# Shaping a nanobody against a MepB domain protein

The target is a bacterial MepB domain containing protein.

Target sequence: MSPTLERIQTKLYGPSGLILSHYENEKEGRIYEACQFYLNEARIICRTAKITPKKIGQFVTFWNRNSVGVTQPFSYADAFDFYVINVAKGEQLGQFVIPKTVGISKGLIATDSKAGKRGFRVYPPWDCPTSNQAKRTQLWQLNYFIPVAEVVDTELVNALYS

Starting nanobody, numbered sequentially: EVQLVESGGGLVQPGGSLTLSCAASGSISDILYMAWYRQAPGKKRELVAGIYFEDYTDYADSVKGRFTISRDNAKNSVYLQMNSLRAEDTAVYYCAVELEDDDLPIHWGQGTLVTVSS

Here is the predicted structure of the unmutated complex.
């Protein structure tokens, strides 16, 4: 388990009564600390986003391989409940908890009519994007954001994971 | 306003090798995915190889072990090393890029012809 996810378990999941189980590192996607696990009954696909040098925000990938070994976005038919994205900058730490239904509506997760995305950018509150598209993206993403601070809002944590 | 310039196509004997190159220029946001597709006469365009923002590569089963994709992010360029070429590799090869912008379509090059013939 990555140091970032160990901090998240200690700071967020433990105090909120969320029991992490069935932890599995993914074979690929190690640059984004790709893993999967359960929080109580919820199935989680987890990543840690990366800061990139030329653009504001943080980049992350979510993909698996189809039956012929080609990468593809996760689809509505795949068994999971949440995309979970850990973000950090300096001493700032936080987590996006994106329900599968929201990932579908925002075009991140594939359906029969939408292709989905293998990668996208997230904007925690400490990043200040300048383009209108990035600002609109940050606005909806922040509805699913949990700051990891000295005092953690366990009601928020349980609300987003419900 | 992305422009893709492809090169390296040509005529080659079976068992031979070619390197395809593609350089992206113009108004470029971050390039997330760079790929080579091919289209033989009477067939649909198919993915040959792709390389997503470092560490992730895709290969069609028919080219695994023979072709290698790589990219140079400083030059916004993608390369396809094609070894052990076969007649069925004959096609027009297209460079393709996906930019970080969520709603933009895949950007395509004009294509470069590869002919594998004795």

All structures and binding outcomes here are computed predictions, not measurements.

## Mutant 1

Does Tyr33→Asn in the binder's CDR1 leave binding increased, decreased or unchanged?

Prediction: Decreased. Tyr33 rests against target Arg118, and with asparagine the binder cannot be placed reliably. A short amide probably cannot replace the ring's broad surface. The starting design remains our reference.

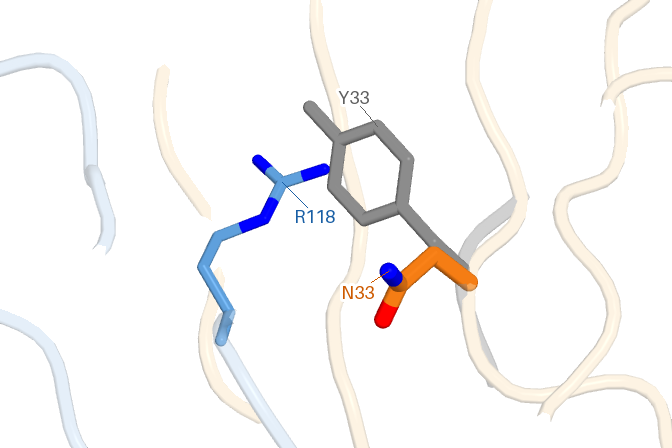
Tyr33→Asn overlaid on the earlier pose, with the old side chain gray, the new one orange and target Arg118 blue. In every panel, a dashed line is a polar contact in that particular model; the text counts only contacts that most of the models share.

## Mutant 2

What does Asp103→Asn in CDR3 do to affinity?

Prediction: Leaves it about the same. Aspartate only grazes target Lys117, and asparagine only grazes Arg136, so this charge seems dispensable. Binder Glu100 stops packing against target Lys55 without evident cost. The reference stays.

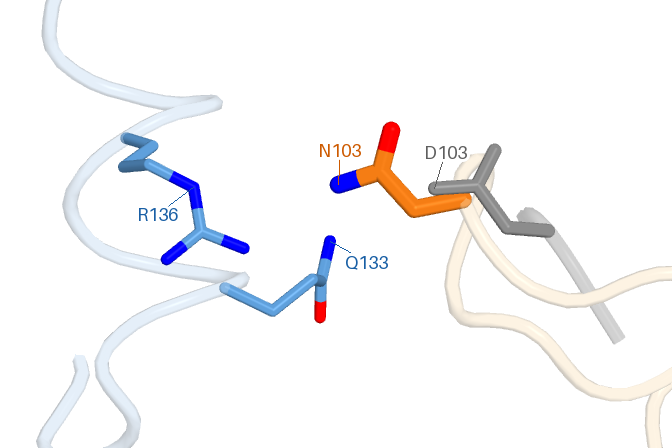
Asp103→Asn with target Gln133 and Arg136.

## Mutant 3

How would you evaluate Asp101→Tyr in CDR3?

Prediction: Affinity decreases. Asp101 merely brushes target Lys55 and Gln133, yet the mutant has no dependable binding mode. Such faint contacts explain little, though the ring may be too bulky.

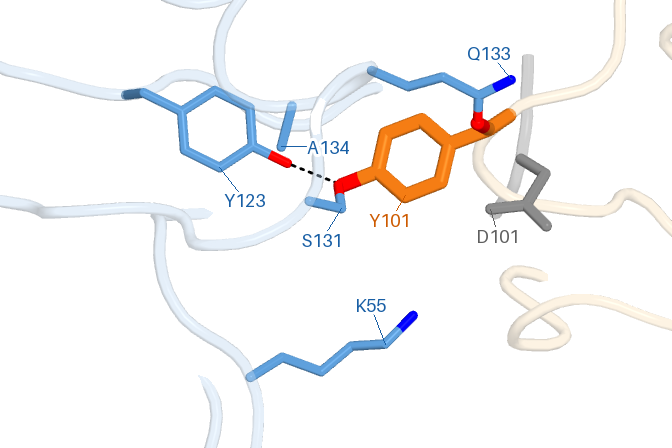
Asp101→Tyr with target Lys55, Tyr123 and Gln133.

## Mutant 4

Suppose CDR2 carries Asp58→Arg. Is this a poorer binder?

Prediction: Yes, a poorer one. Asp58 forms salt bridges with target Arg65 and Arg118, packs against Val70 and Thr71, and hydrogen-bonds to Thr71. No convincing complex emerges with arginine, whose positive charge presumably repels the target's arginines.

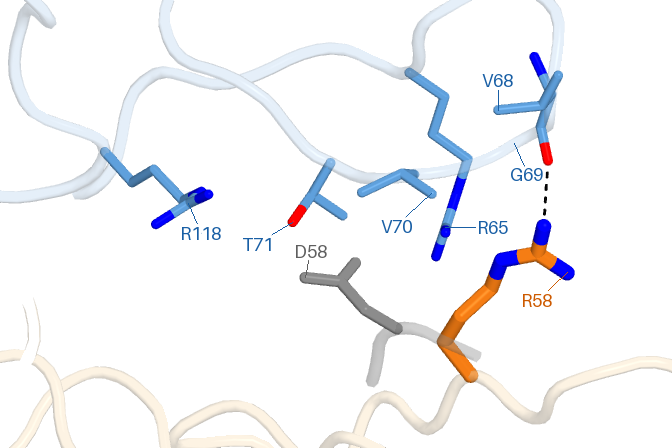
Asp58→Arg with target Arg65, Val70, Thr71 and Arg118.

## Mutant 5

True or false: Tyr56→Met in CDR2 outperforms the reference?

Prediction: False, the two roughly tie. Tyrosine lies against target Gly29, Thr61 and Trp63, while methionine keeps Trp63 and reaches Thr71. A flexible hydrophobic chain apparently serves as well as the ring. The reference keeps tyrosine.

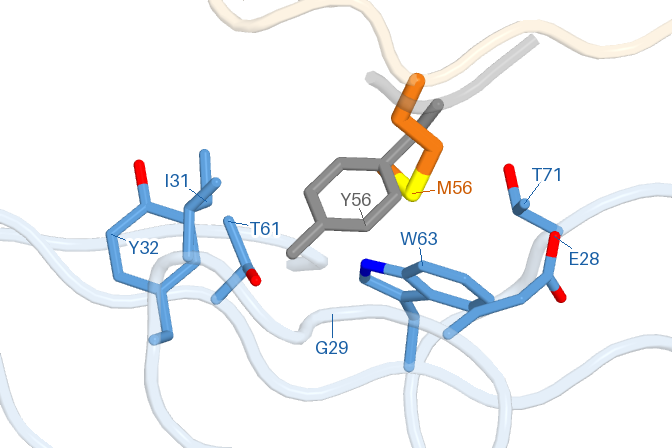
Tyr56→Met with target Gly29, Thr61, Trp63 and Thr71.

## Mutant 6

Is binding increased, decreased or unchanged by Tyr33→Val in CDR1?

Prediction: Decreased. The ring that meets target Arg118 is gone, and the binder's placement becomes uncertain. Valine is hydrophobic but probably too short to cover the arginine.

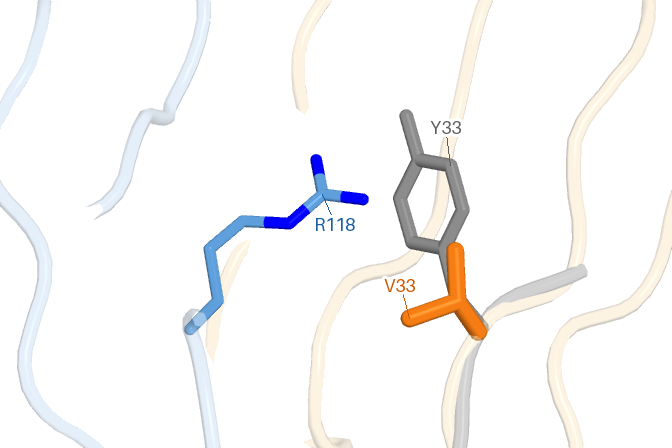
Tyr33→Val overlaid on the earlier pose, with target Arg118.

## Mutant 7

What happens to affinity with Glu54→Asp in CDR2?

Prediction: It rises. Glutamate skims target Ile31, and aspartate skims Ile31 and Tyr32. Elsewhere, binder Leu32 gains packing with target Gly119, while binder Tyr52 meets target Trp63 and hydrogen-bonds to Thr71. The shorter acid may let its neighbours settle closer. This mutant becomes the reference.

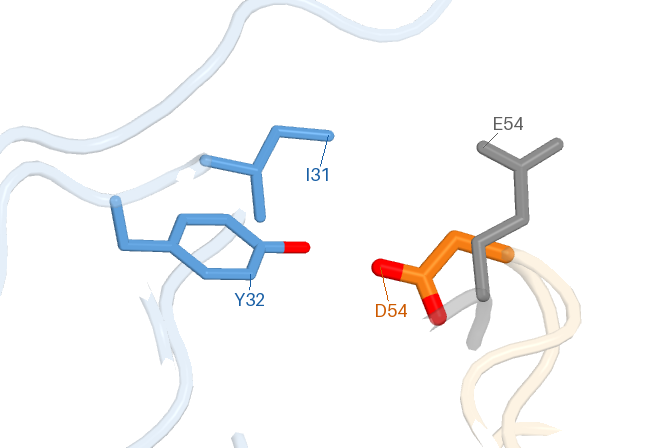
Glu54→Asp with target Ile31 and Tyr32.

## Mutant 8

How do you judge the effect of Glu100→Trp in CDR3?

Prediction: Affinity decreases sharply. Glu100 forms salt bridges with target Lys55 and Arg121 and leans on Phe59. Tryptophan yields no trustworthy arrangement, perhaps because a large neutral ring fits poorly among these basic side chains.

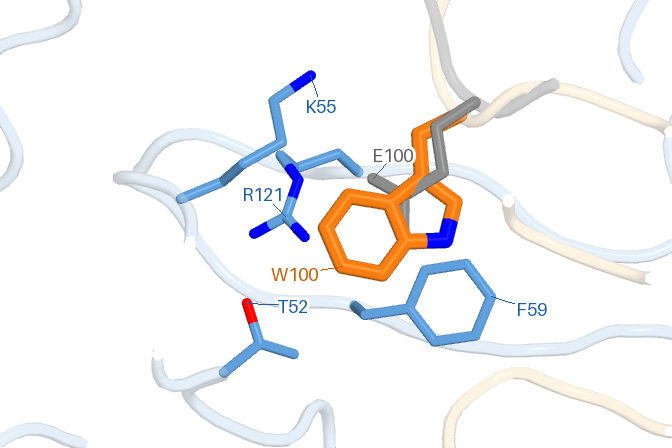
Glu100→Trp with target Lys55, Phe59 and Arg121.

## Mutant 9

Imagine Tyr52→Thr in CDR2. Does the binder become poorer?

Prediction: No, better. Tyrosine packs against target Trp63 and Arg118 and hydrogen-bonds to Thr71, whereas threonine simply rests on Thr71. Binder Asp30 gains a salt bridge to target Arg121. Binder Tyr56 trades hydrogen bonds to target Glu28 and Arg65 for packing against Glu28 and a bond to Gly29's backbone, and binder Asp61 loses its backbone bond to target Val68.

The smaller residue may allow a better overall fit despite these losses. Thr52 joins Asp54 in the reference.

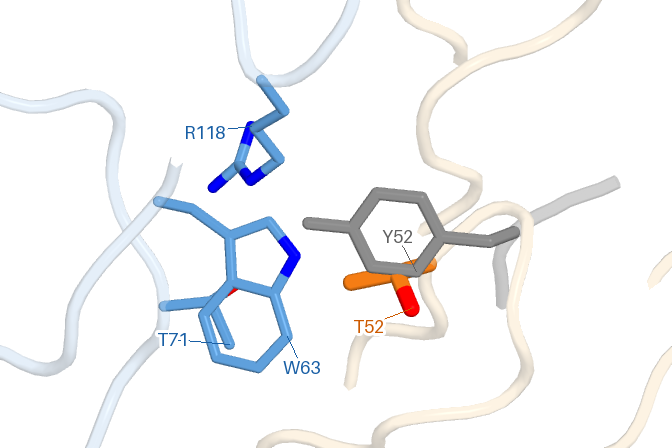
Tyr52→Thr with target Trp63, Thr71 and Arg118.

## Mutant 10

True or false: adding Tyr33→Val in CDR1 improves on this updated reference?

Prediction: False, it falls far short. Tyr33 still lies against target Arg118, and valine again leaves the complex unresolved. The CDR2 substitutions apparently do not relieve the need for this ring.

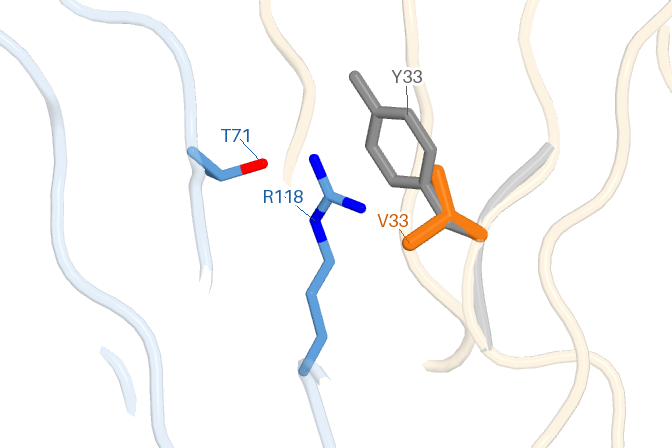
Tyr33→Val overlaid on the earlier pose, with target Thr71 and Arg118.

## Mutant 11

How would you classify binding after Asp58→Gln in CDR2: increased, decreased or unchanged?

Prediction: Decreased. Glutamine preserves the packing with target Val70 and Thr71 and the hydrogen bonds to Thr71, but loses the salt bridge to Arg65. A new backbone hydrogen bond from binder Leu99 to target Lys117 does not compensate, suggesting that the charge itself matters.

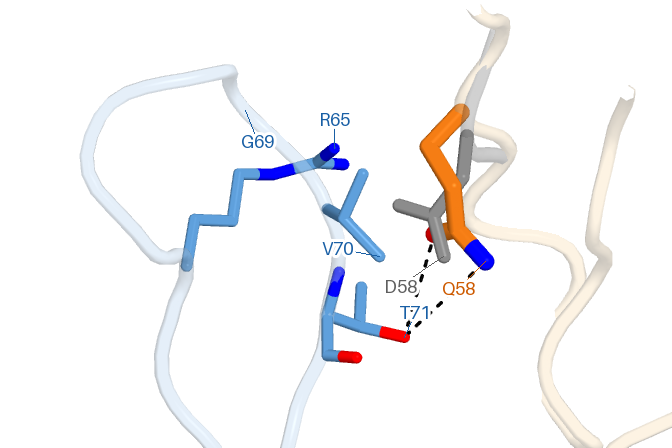
Asp58→Gln with target Arg65, Val70 and Thr71.

## Mutant 12

What does Tyr33→Leu in CDR1 do to affinity?

Prediction: Reduces it greatly. Leucine is larger than valine, yet it also gives no credible bound structure. Target Arg118 may prefer a flat aromatic face, which can attract a positive charge in a way aliphatic chains cannot.

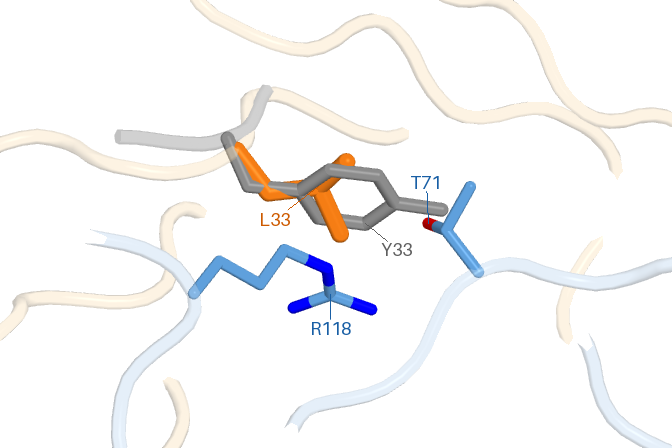
Tyr33→Leu overlaid on the earlier pose, with target Thr71 and Arg118.

## Mutant 13

What is your assessment of Asp58→Pro in CDR2?

Prediction: Affinity decreases steeply, and the binding geometry is left in doubt. Proline has no carboxylate to offer target Arg65 or Thr71, and its ring may also distort the binder's backbone.

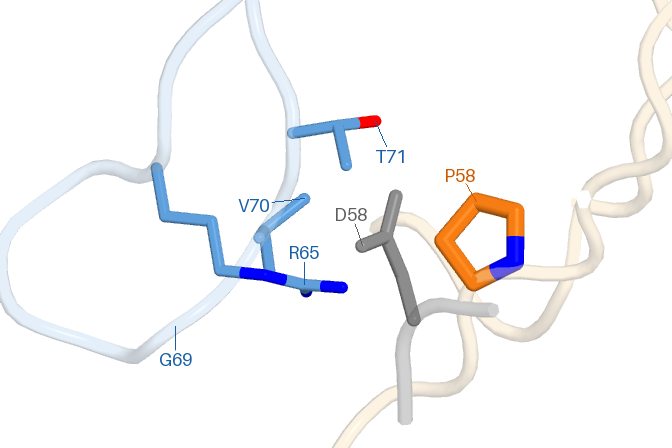
Asp58→Pro with target Arg65, Val70 and Thr71.

## Mutant 14

Suppose CDR3 carries Asp101→Ala. Is the result a poorer binder?

Prediction: No, a better one. Aspartate lightly touches target Gln133, and alanine just reaches Lys117 as well. Binder Asp30 gains packing with target Phe59. Binder Glu100 shifts from target Phe59 to Phe120, giving up its salt bridges to Lys55 and Arg121.

These exchanges do not clearly explain the gain, though a small neutral residue may help the loop settle. The reference takes on Ala101.

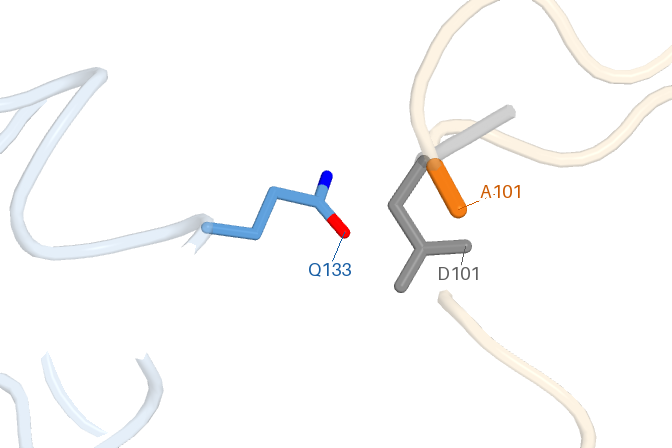
Asp101→Ala with target Gln133.

## Mutant 15

True or false: Glu98→Asp in CDR3 outperforms the reference?

Prediction: False, they are about level. The shorter acid switches its salt bridge from target Arg118 to Lys117, while a backbone hydrogen bond to Lys117 passes from binder Glu100 to Leu99. The trades appear to balance, and Glu98 stays.

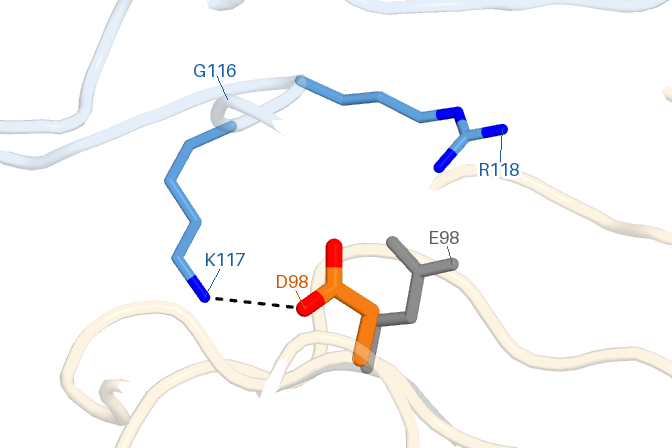
Glu98→Asp with target Lys117 and Arg118.

## What this target wants

The best design combines Tyr52→Thr, Glu54→Asp and Asp101→Ala. It is predicted to bind far better than the start, with a confidently modelled interface.

Final sequence: EVQLVESGGGLVQPGGSLTLSCAASGSISDILYMAWYRQAPGKKRELVAGITFDDYTDYADSVKGRFTISRDNAKNSVYLQMNSLRAEDTAVYYCAVELEADDLPIHWGQGTLVTVSS

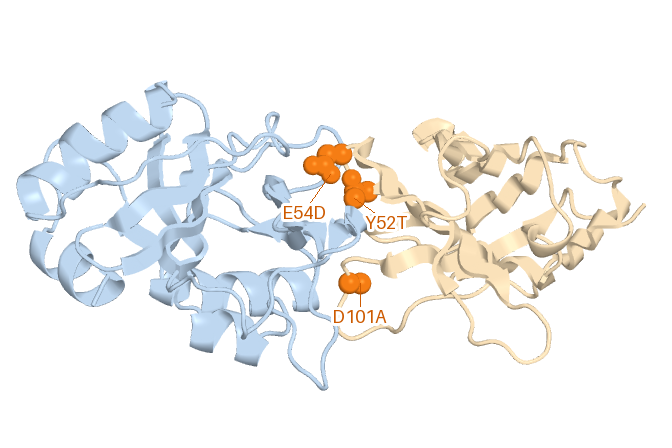
The final complex, with the target pale blue, the binder pale orange and the substituted side chains as orange spheres.

The predictions favor an aromatic ring at binder position 33 against target Arg118, and aspartate at 58 to engage target Arg65 and Thr71. Other acids complement this basic surface: binder Asp30 pairs with target Lys55 and Arg121, and either acid at binder position 98 finds a positive partner.

Binder Leu32 and Phe53 cover target Phe59, and framework Leu47 meets target Val70, though these positions are untested. At binder position 56, either tyrosine or methionine can pack against target Trp63.

Smaller side chains are favored at binder positions 52, 54 and 101, with Asp54 ultimately packing against target Tyr32 and hydrogen-bonding to Thr61. The predictions argue against asparagine, valine or leucine at binder position 33, removing the negative charge at 58, and placing bulky aromatics at 100 or 101.